Nanobody substitutions against the copper chaperone CopZ

The target is the copper chaperone CopZ from Eubacteriales: MEENQMEKVELHVEGMACGECEAHVNHAVRQLPGIKKVKSSRRKKQTVVEYDPAQVTVGQIRDAVNATGYEVK
The starting nanobody, with residues numbered sequentially along the chain: QVQLQESGGGLVQAGGSLRLSCAASGRTFSIFSMGWFRQAPGTEREFVAAINLFIDRAYYADSVKGRFTISIDKAKNTVYLQMNSLKPEDTAVYYCAAYMLDESGLPRFYWGQGTQVTVSS

The predicted pose of the binder on its target:
């Protein structure tokens, strides 16, 4: 029996100028294993991710966002 | 189908320079970004540099700022990474990545197979 433990990370993300930008970031993060929820806000310059730390690391999440063309600070 | 092909890797002494190239071949559509990632043995792949092609903005991991420069030749769909003042900790396989629409209009990641960079002291 294994417990599901979800963790949450907030990333500072620059360059999201429109709602489509938010969708691109969300779509990219959702391709990673172990992602439960993702929400990007261009107004807050923030992407919040709930994830299973046994399946994905914060580093992998940061890399996915950086790969979209939107810089993680 | 799009393929990314890296080139320019090799063995170089610390303090030296290399220039990596990555050409996107095949039928390309709206490319949002191209960039470079790297992975050393026993570590996670890490972000190095990328350029947002919509606004023509380059950005870098802190560990390479001031030493590496990303540039693009849009006519050739080719991104370059000029790596100066190389250090042994820069030793890794360097992967090219692109984020672009496929033929169906869906955004997808495309990754190259990697090119080895080895920096000796």
């Amino acid at each position: 029996m294994e417990e599901n433990q979800m963790e949450k990370v907030e990333l500072h993300v620059e360059g999201m100028a429109c709602g489509e930008c938010e969708a691109h970031v969300n779509h990219a993060v959702r391709q990673l294993p172990g992602i439960k929820k993702v929400k990007s806000s261009r107004r807050k310059k923030q992407t919040v991710v709930e994830y299973d730390p046994a399946q994905v690391t914060v580093g992998q999440i940061r890399d996915a966002v950086n790969a979209t063309g939107y810089e993680v600070k | 189908q799009v393929q990314l092909q890296e080139s320019g890797g090799g063995l170089v002494q610390a303090g030296g320079s290399l220039r990596l190239s990555c050409a996107a071949s095949g039928r390309t559509f709206s490319i949002f970004s191209m960039g470079w990632f790297r992975q050393a043995p026993g570590t996670e792949r890490e972000f190095v540099a990328a350029i947002n092609l919509f606004i023509d903005r380059a950005y870098y991991a802190d560990s390479v700022k001031g030493r590496f420069t990303i540039s693009i030749d849009k006519a050739k769909n080719t991104v370059y990474l000029q790596m100066n003042s190389l250090k042994p900790e820069d030793t890794a396989v360097y992967y090219c990545a692109a984020y672009m629409l496929d033929e169906s209009g869906l955004p997808r990641f495309y990754w190259g197979q990697g090119t080895q960079v080895t920096v000796s002291s």
Every structure and every outcome below is computed; no binding has been measured.

The first mutant combines Phe32→Ile in CDR1, Tyr59→Arg in CDR2 and Tyr99→Lys in CDR3. It is predicted to destabilize the complex strongly, and the baseline stays as it is. In the baseline, Phe32 rests against the target's His24, Tyr59 hydrogen-bonds to the backbone of Asn66 and Tyr70, and Tyr99 does the same at His24. The model cannot place the replacements reliably. Losing two tyrosines that combine a ring with a hydroxyl may be the cause, though the three changes are not separated.

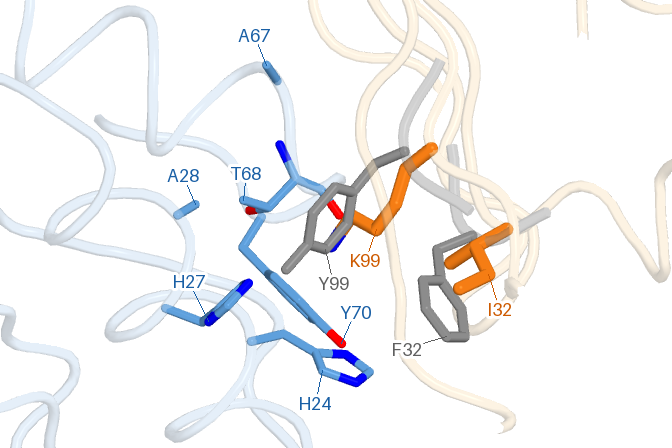
Tyr99→Lys and Phe32→Ile laid onto the baseline pose, with old side chains gray, new ones orange, and the target's His24, His27, Ala28, Ala67, Thr68 and Tyr70 blue. Only one of the repeated predictions is pictured each time, with dashes for its possible hydrogen bonds; the text goes by what most predictions agree on, which may be fewer bonds.

The next mutant carries Phe32→Leu, Leu53→Ile in CDR2 and Tyr99→His. Computed binding goes down sharply, so none of the three is kept. Leu53 has no steady contact with the target to lose, which draws attention to the other two. Histidine is smaller than tyrosine and lacks its hydroxyl, so it may not replace Tyr99's contacts with His24 and Thr68. The new pose is too uncertain to show this directly.

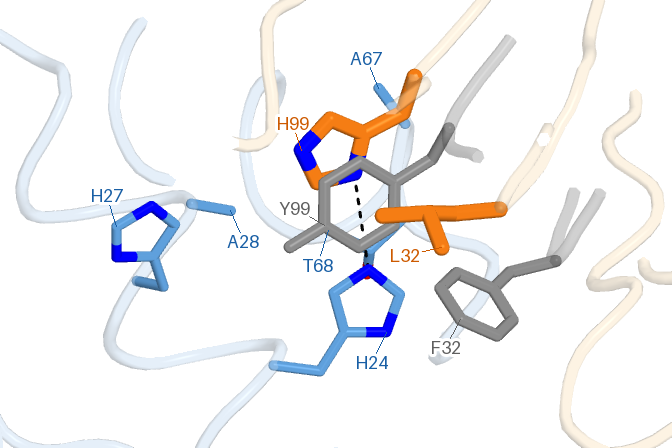
Tyr99→His and Phe32→Leu near the target's His24, His27, Ala28, Ala67 and Thr68.

Asn52→Tyr, Tyr59→Arg and Pro107→Asn come together in the third mutant. It is expected to hurt binding badly, and the baseline stands. Asn52, in CDR2, hydrogen-bonds through its side chain to the backbone of the target's Gly69, while Pro107, in CDR3, touches His27. The interface is not modelled with confidence after the change. Arg59 would start near the target's Glu71, yet any attraction between opposite charges evidently does not rescue this combination.

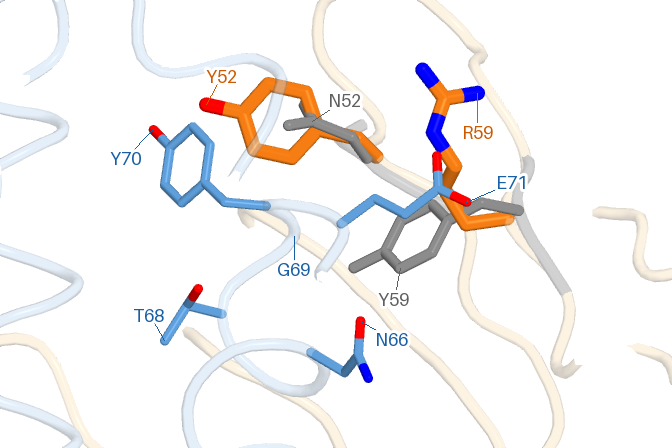
Tyr59→Arg and Asn52→Tyr laid onto the baseline pose, beside the target's Asn66, Thr68, Gly69, Tyr70 and Glu71.

Phe32→Pro, Tyr59→Asn and Phe109→Met make up the following mutant. Computed binding is essentially unchanged, and the baseline is retained. Pro32 loses the contact with His24; Asn59 keeps Gly69 and Glu71 but loses both hydrogen bonds; Met109, in CDR3, holds on to Ala67 alone. Asn52 also loses its hydrogen bond to Gly69. So many losses at so little predicted cost suggest that contact counts are a poor guide here.

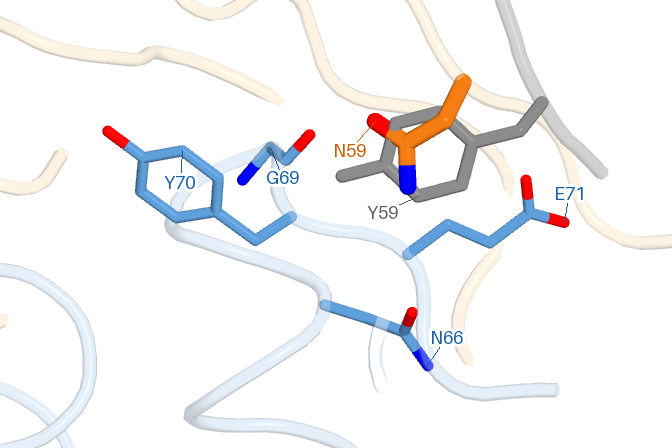
Tyr59→Asn with the target's Asn66, Gly69, Tyr70 and Glu71.

With Tyr59→Leu, Pro107→Tyr and Phe109→Trp, the mutant is again predicted to bind about as well as the baseline, which does not move. Leu59 touches the target's Asn66, Gly69 and Glu71, Trp109 adds Gln31 to Phe109's contacts, and Tyr107 moves to His24 while its backbone hydrogen-bonds to Gln31. Against that, Asn52 and Tyr99 lose their hydrogen bonds to the target's backbone. Gains and losses may simply offset each other.

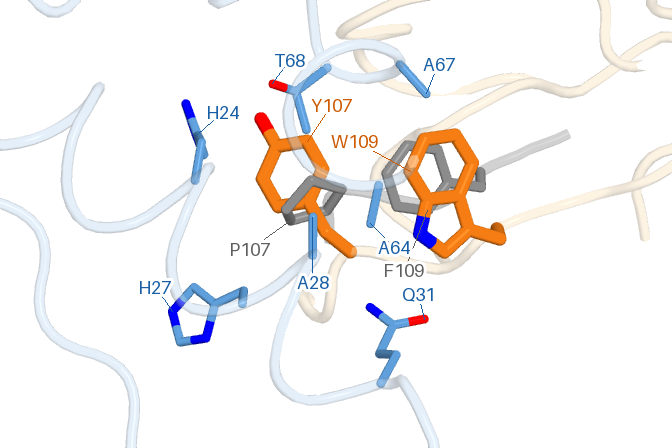
Phe109→Trp and Pro107→Tyr among the target's His24, His27, Ala28, Gln31, Ala64, Ala67 and Thr68.

Phe32→Thr, Asn52→His and Tyr59→Trp are tried next. The mutant is predicted to destabilize the complex strongly, and the substitutions are dropped. No dependable placement emerges for any of the three. Threonine gives up the aromatic ring that faces His24, histidine replaces the amide that bonds to Gly69, and tryptophan brings extra bulk to position 59. Any of these could contribute, and the model does not say which matters most.

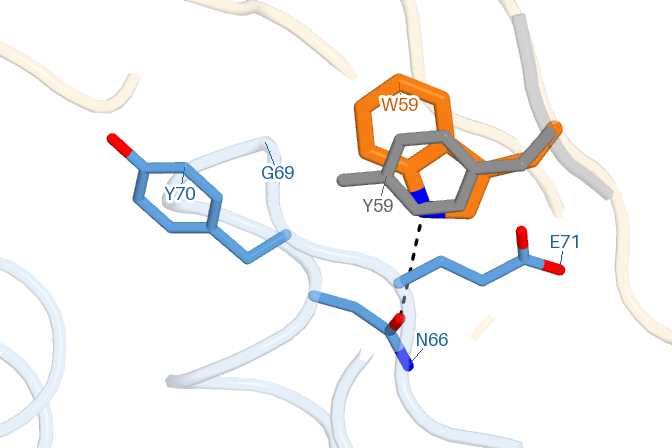
Tyr59→Trp with the target's Asn66, Gly69, Tyr70 and Glu71.

Ser33→Thr in CDR1, Tyr59→Phe and Phe109→Ile give a mutant that is predicted to stabilize the complex by a large margin. All three carry forward as the new baseline. Thr33 hydrogen-bonds to the backbone of the target's Thr68 instead of Ala67 and also touches Thr68 and Gly69. Phe59 loses Tyr59's hydrogen bonds but stays against Gly69 and Glu71. Ile109 trades Thr68 for Ala64 while keeping Ala28 and Ala67; a compact, greasy side chain plausibly suits those small alanines. The gain belongs to the set, not to any one member.

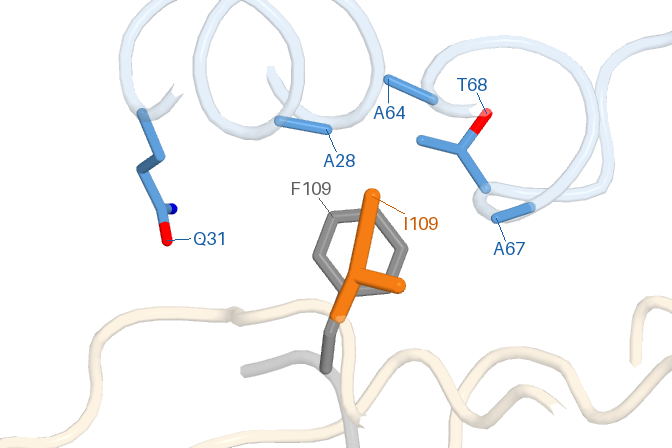
Phe109→Ile with the target's Ala28, Gln31, Ala64, Ala67 and Thr68.

On this baseline come Phe32→Met, Thr33→His and Ile55→Thr. Computed binding falls steeply, and the baseline holds. Thr33 had its hydrogen bond to Thr68, and Ile55, in CDR2, sat against the target's Gly15 and Tyr70. Neither replacement can be located with confidence. Histidine is much larger than threonine, and threonine is more polar than isoleucine, so both changes may disturb a close fit.

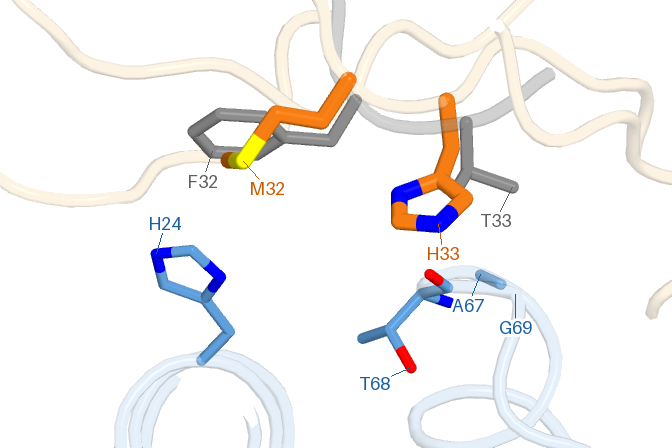
Thr33→His and Phe32→Met near the target's His24, Ala67, Thr68 and Gly69.

Ile55→Val, Tyr99→Phe and Arg108→Leu form the next mutant, which is expected to hurt binding severely; nothing is carried over. Phenylalanine keeps the ring of Tyr99 but cannot make its side-chain hydrogen bond to the backbone of His24, a likely part of the problem. Arg108, in CDR3, leaves its contact with the target's Gln31, and Ile55 is trimmed slightly. The uncertain pose leaves their shares unresolved.

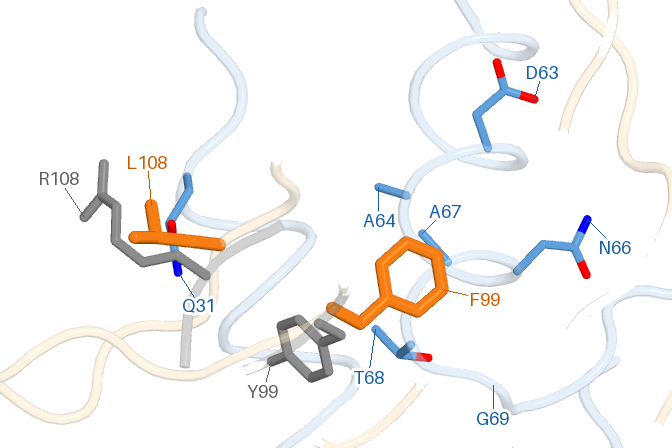
Tyr99→Phe and Arg108→Leu laid onto the baseline pose, with the target's Gln31, Asp63, Ala64, Asn66, Ala67, Thr68 and Gly69.

Ala50→Thr and Phe54→Tyr, both in CDR2, join Arg108→Thr. This mutant is predicted to stabilize the complex clearly, and all three enter the baseline. Tyr54 touches the same target residues as Phe54 did: Cys18, Glu20, Cys21 and His24. Thr50 adds a light touch on Gly69 to the one on Asn66, and Thr108 only grazes Gln31. Phe59 gains Glu14, while Phe32 and Pro107 lose His24 and His27. These modest shifts do not really explain the improvement.

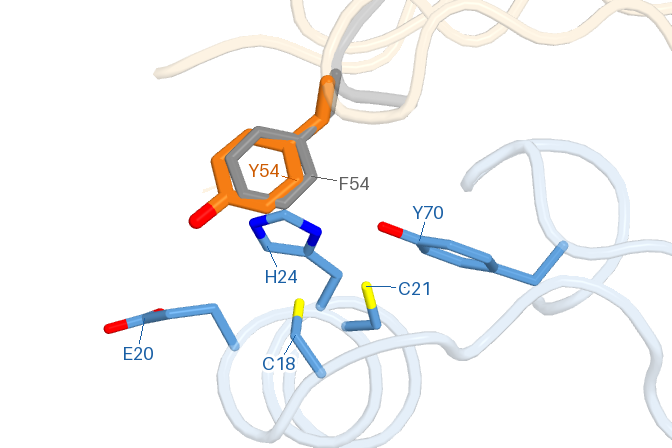
Phe54→Tyr with the target's Cys18, Glu20, Cys21, His24 and Tyr70.

Thr33→Met, Tyr54→His and Ile109→Val are tested together, and the mutant is predicted to destabilize the complex strongly. The baseline is untouched. Methionine cannot make Thr33's side-chain hydrogen bond to Thr68, histidine is smaller than the tyrosine it replaces, and valine is slightly shorter than isoleucine beside the target's alanines. The loss of the hydrogen bond is a reasonable suspect, but with no reliable pose it stays a suspicion.

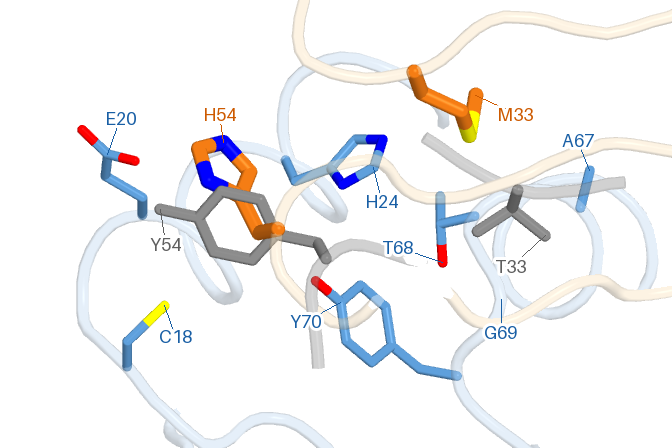
Tyr54→His and Thr33→Met near the target's Cys18, Glu20, His24, Ala67, Thr68, Gly69 and Tyr70.

Thr50→His, Phe59→Trp and Leu106→Ile follow. Computed binding drops a long way, and the baseline remains. Phe59 had been resting against the target's Glu14, Gly15, Gly69 and Glu71, whereas Thr50 and Leu106, the latter in CDR3, made only light contact. Two of the substitutions add bulk, which may crowd the CDR2 side of the interface. The model offers no trustworthy arrangement to confirm it.

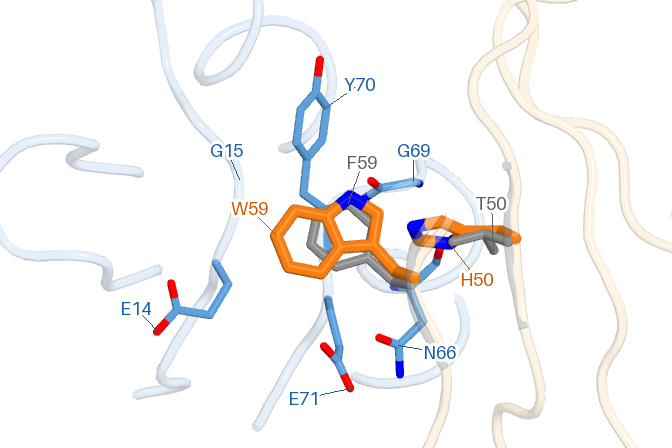
Phe59→Trp and Thr50→His laid onto the baseline pose, with the target's Glu14, Gly15, Asn66, Gly69, Tyr70 and Glu71.

The mutant with Asn52→Leu, Ile55→Thr and Tyr99→Asp is expected to hurt binding greatly, and it is set aside. Leucine cannot form Asn52's side-chain hydrogen bond to Gly69, and aspartate removes the whole ring that Tyr99 sets against the target's His24, Ala28 and Thr68. Losing polar and aromatic contacts together probably matters, but the pose is unclear and Ile55 changes as well.

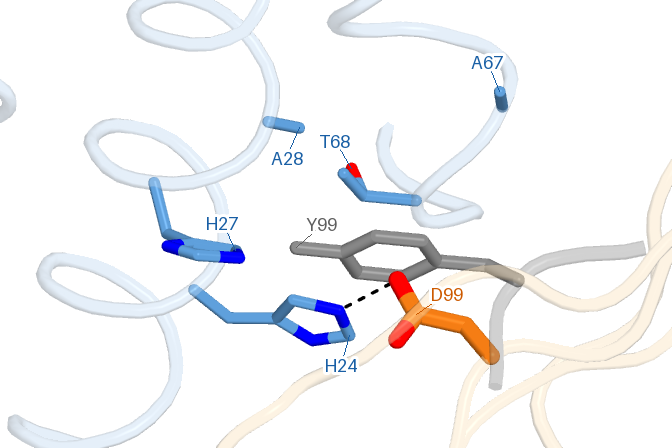
Tyr99→Asp with the target's His24, His27, Ala28, Ala67 and Thr68.

Thr33→Ser, Phe59→Tyr and Ile109→Phe return three positions to their starting residues. The mutant is predicted to destabilize the complex strongly, so the baseline keeps Thr33, Phe59 and Ile109. Here the pose is readable: Ser33 hydrogen-bonds to the backbone of Ala67 and Thr68, Phe109 gains Thr68, and Phe32 regains His24, but Tyr59 loses Glu14 and Gly15. The contacts alone do not account for so large a drop. It does support the earlier trio as a group.

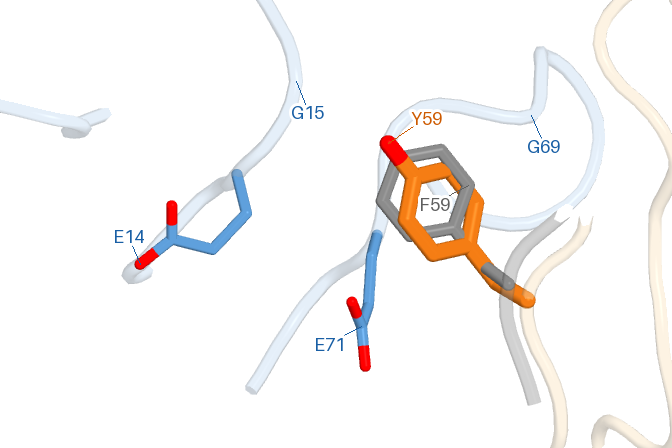
Phe59→Tyr with the target's Glu14, Gly15, Gly69 and Glu71.

Next come Thr50→Val, Arg57→Phe in CDR2 and Leu106→Phe. Computed binding goes down heavily, and none is adopted. All three original residues touch the target only lightly: Thr50 at Asn66 and Gly69, Arg57 at Gly15, Leu106 at Gln31. Two added phenylalanines may bring more greasy bulk than these margins tolerate, though no settled pose shows where they go.

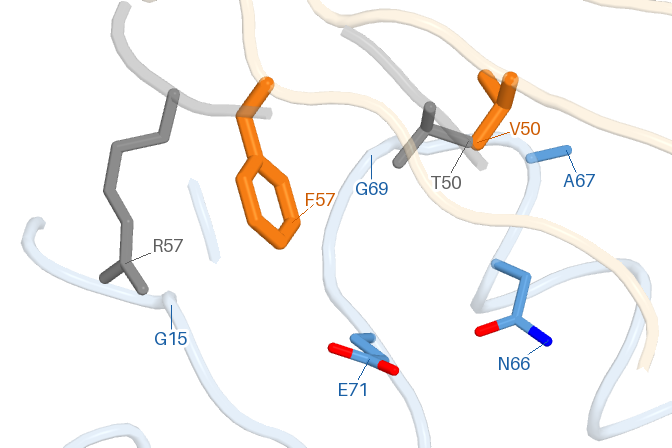
Thr50→Val and Arg57→Phe near the target's Gly15, Asn66, Ala67, Gly69 and Glu71.

Asn52→Glu, Tyr54→Asp and Ile109→Asp place three acids in the interface. The mutant is predicted to destabilize the complex strongly, and the baseline persists. Tyr54 lies against the target's Glu20, so an aspartate there risks repulsion between like charges, and Asp109 would put a charge among alanines. This fits the result, although the uncertain pose cannot apportion it.

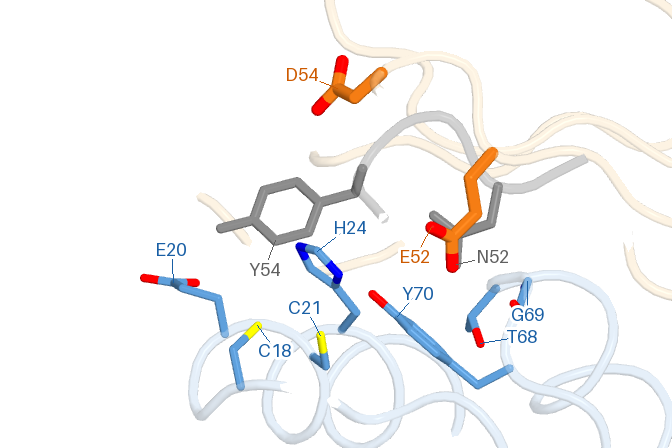
Tyr54→Asp and Asn52→Glu laid onto the baseline pose, with the target's Cys18, Glu20, Cys21, His24, Thr68, Gly69 and Tyr70.

Thr33→Val, Thr50→Asp and Ile55→Val are combined next, and the mutant is expected to hurt binding severely. The baseline does not change. Valine has nearly the shape of threonine but no hydroxyl, so it cannot keep Thr33's side-chain hydrogen bond to Thr68. That may be a cause, yet the new charge at position 50 and the shorter side chain at 55 are equally open to blame.

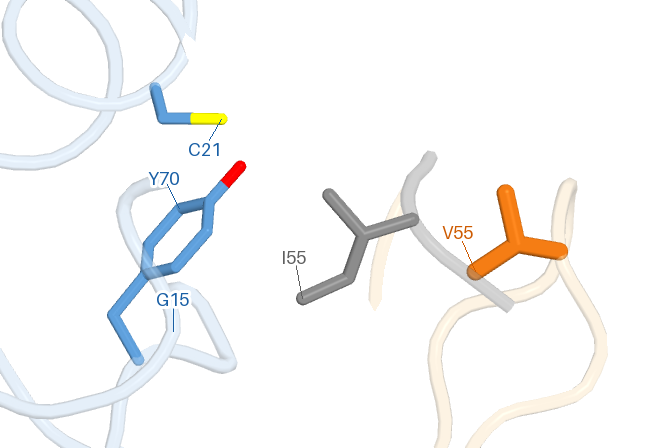
Ile55→Val laid onto the baseline pose, with the target's Gly15, Cys21 and Tyr70.

Thr50→Ala, Ile55→Arg and Thr108→Arg yield a mutant whose computed binding goes down sharply; all three are rejected. Ala50 and Arg108 were both present in an earlier baseline, so Arg55 is the only residue here not seen there. Swapping greasy Ile55 for a long charged side chain probably suits the target's Gly15 and Tyr70 poorly, but no confident contacts are available to check.

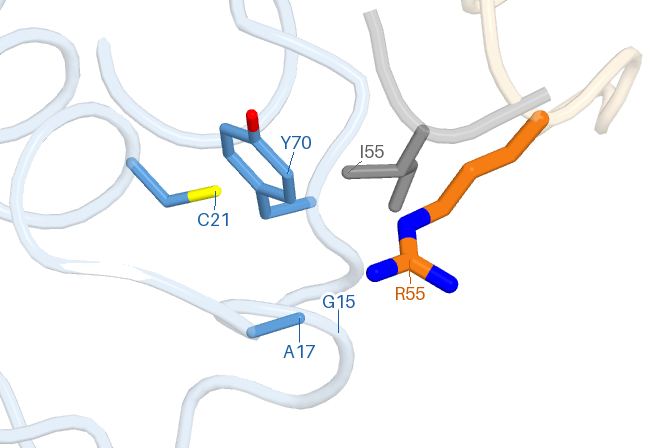
Ile55→Arg with the target's Gly15, Ala17, Cys21 and Tyr70.

Thr33→Ser, Thr50→Ala and Tyr54→Phe bring back three starting residues. The mutant is predicted to destabilize the complex, plainly but less drastically than many others, and the baseline is kept. Phe54 now touches only the target's Cys18 and Cys21, losing Glu20 and His24. Ser33 hydrogen-bonds to the backbone of Ala67 and Gly69, and Ala50 grazes Asn66 alone. The missing tyrosine hydroxyl may weaken the contact near Glu20, but the effect is shared by three changes.

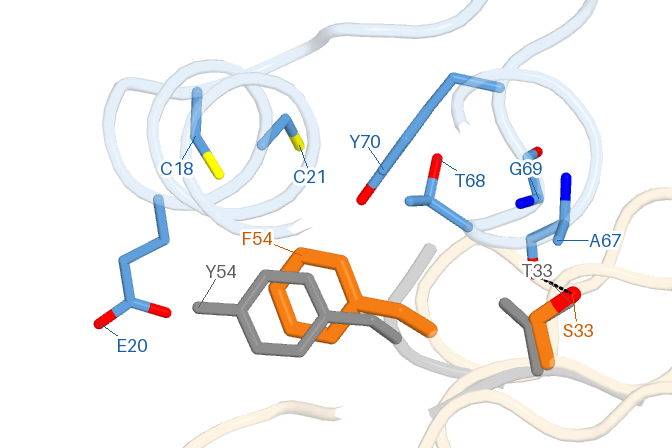
Tyr54→Phe and Thr33→Ser near the target's Cys18, Glu20, Cys21, Ala67, Thr68, Gly69 and Tyr70.

The overall best is therefore the baseline carrying Ser33→Thr, Ala50→Thr, Phe54→Tyr, Tyr59→Phe, Arg108→Thr and Phe109→Ile, predicted to bind far better than the starting nanobody: QVQLQESGGGLVQAGGSLRLSCAASGRTFSIFTMGWFRQAPGTEREFVATINLYIDRAFYADSVKGRFTISIDKAKNTVYLQMNSLKPEDTAVYYCAAYMLDESGLPTIYWGQGTQVTVSS

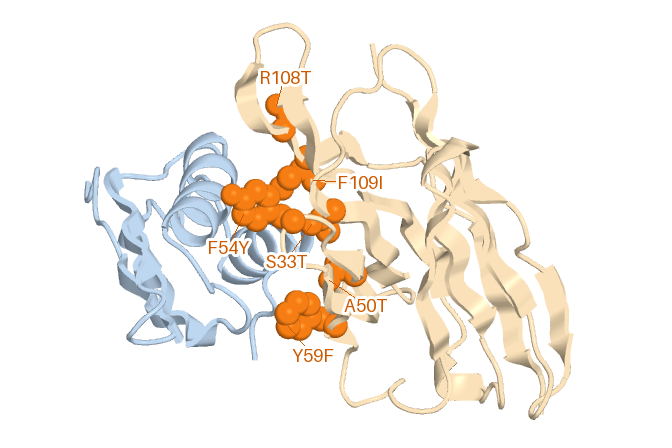
The whole complex, with the target pale blue, the nanobody pale orange, and the side chains that differ from the start as orange spheres.

For this target, the predictions favor a binder that covers two helix surfaces and the loop from Gly69 to Glu71. Position 99 favors tyrosine, for its ring and its hydrogen bond at His24; every replacement tried accompanies a large loss. Position 52 favors asparagine, which bonds to Gly69, and 55 favors isoleucine against Gly15 and Tyr70, with the same caveat that other changes were always present. Position 33 does best with threonine, small and able to hydrogen-bond. Position 54 favors tyrosine beside Cys18, Glu20, Cys21 and His24, and 109 favors isoleucine among the alanines. At 59, phenylalanine is preferred; asparagine and leucine were tolerated in the starting context, while arginine and tryptophan appeared only in strongly weakened mutants. Small threonines at 50 and 108 belong to the best set, though their own contribution is unproven. The contact between Phe32 and His24 looks dispensable, since the best design lacks it. The predictions advise against new charges in this interface and against extra bulk at its lightly touching edges, but because substitutions always came in threes, each of these preferences remains an inference to test singly.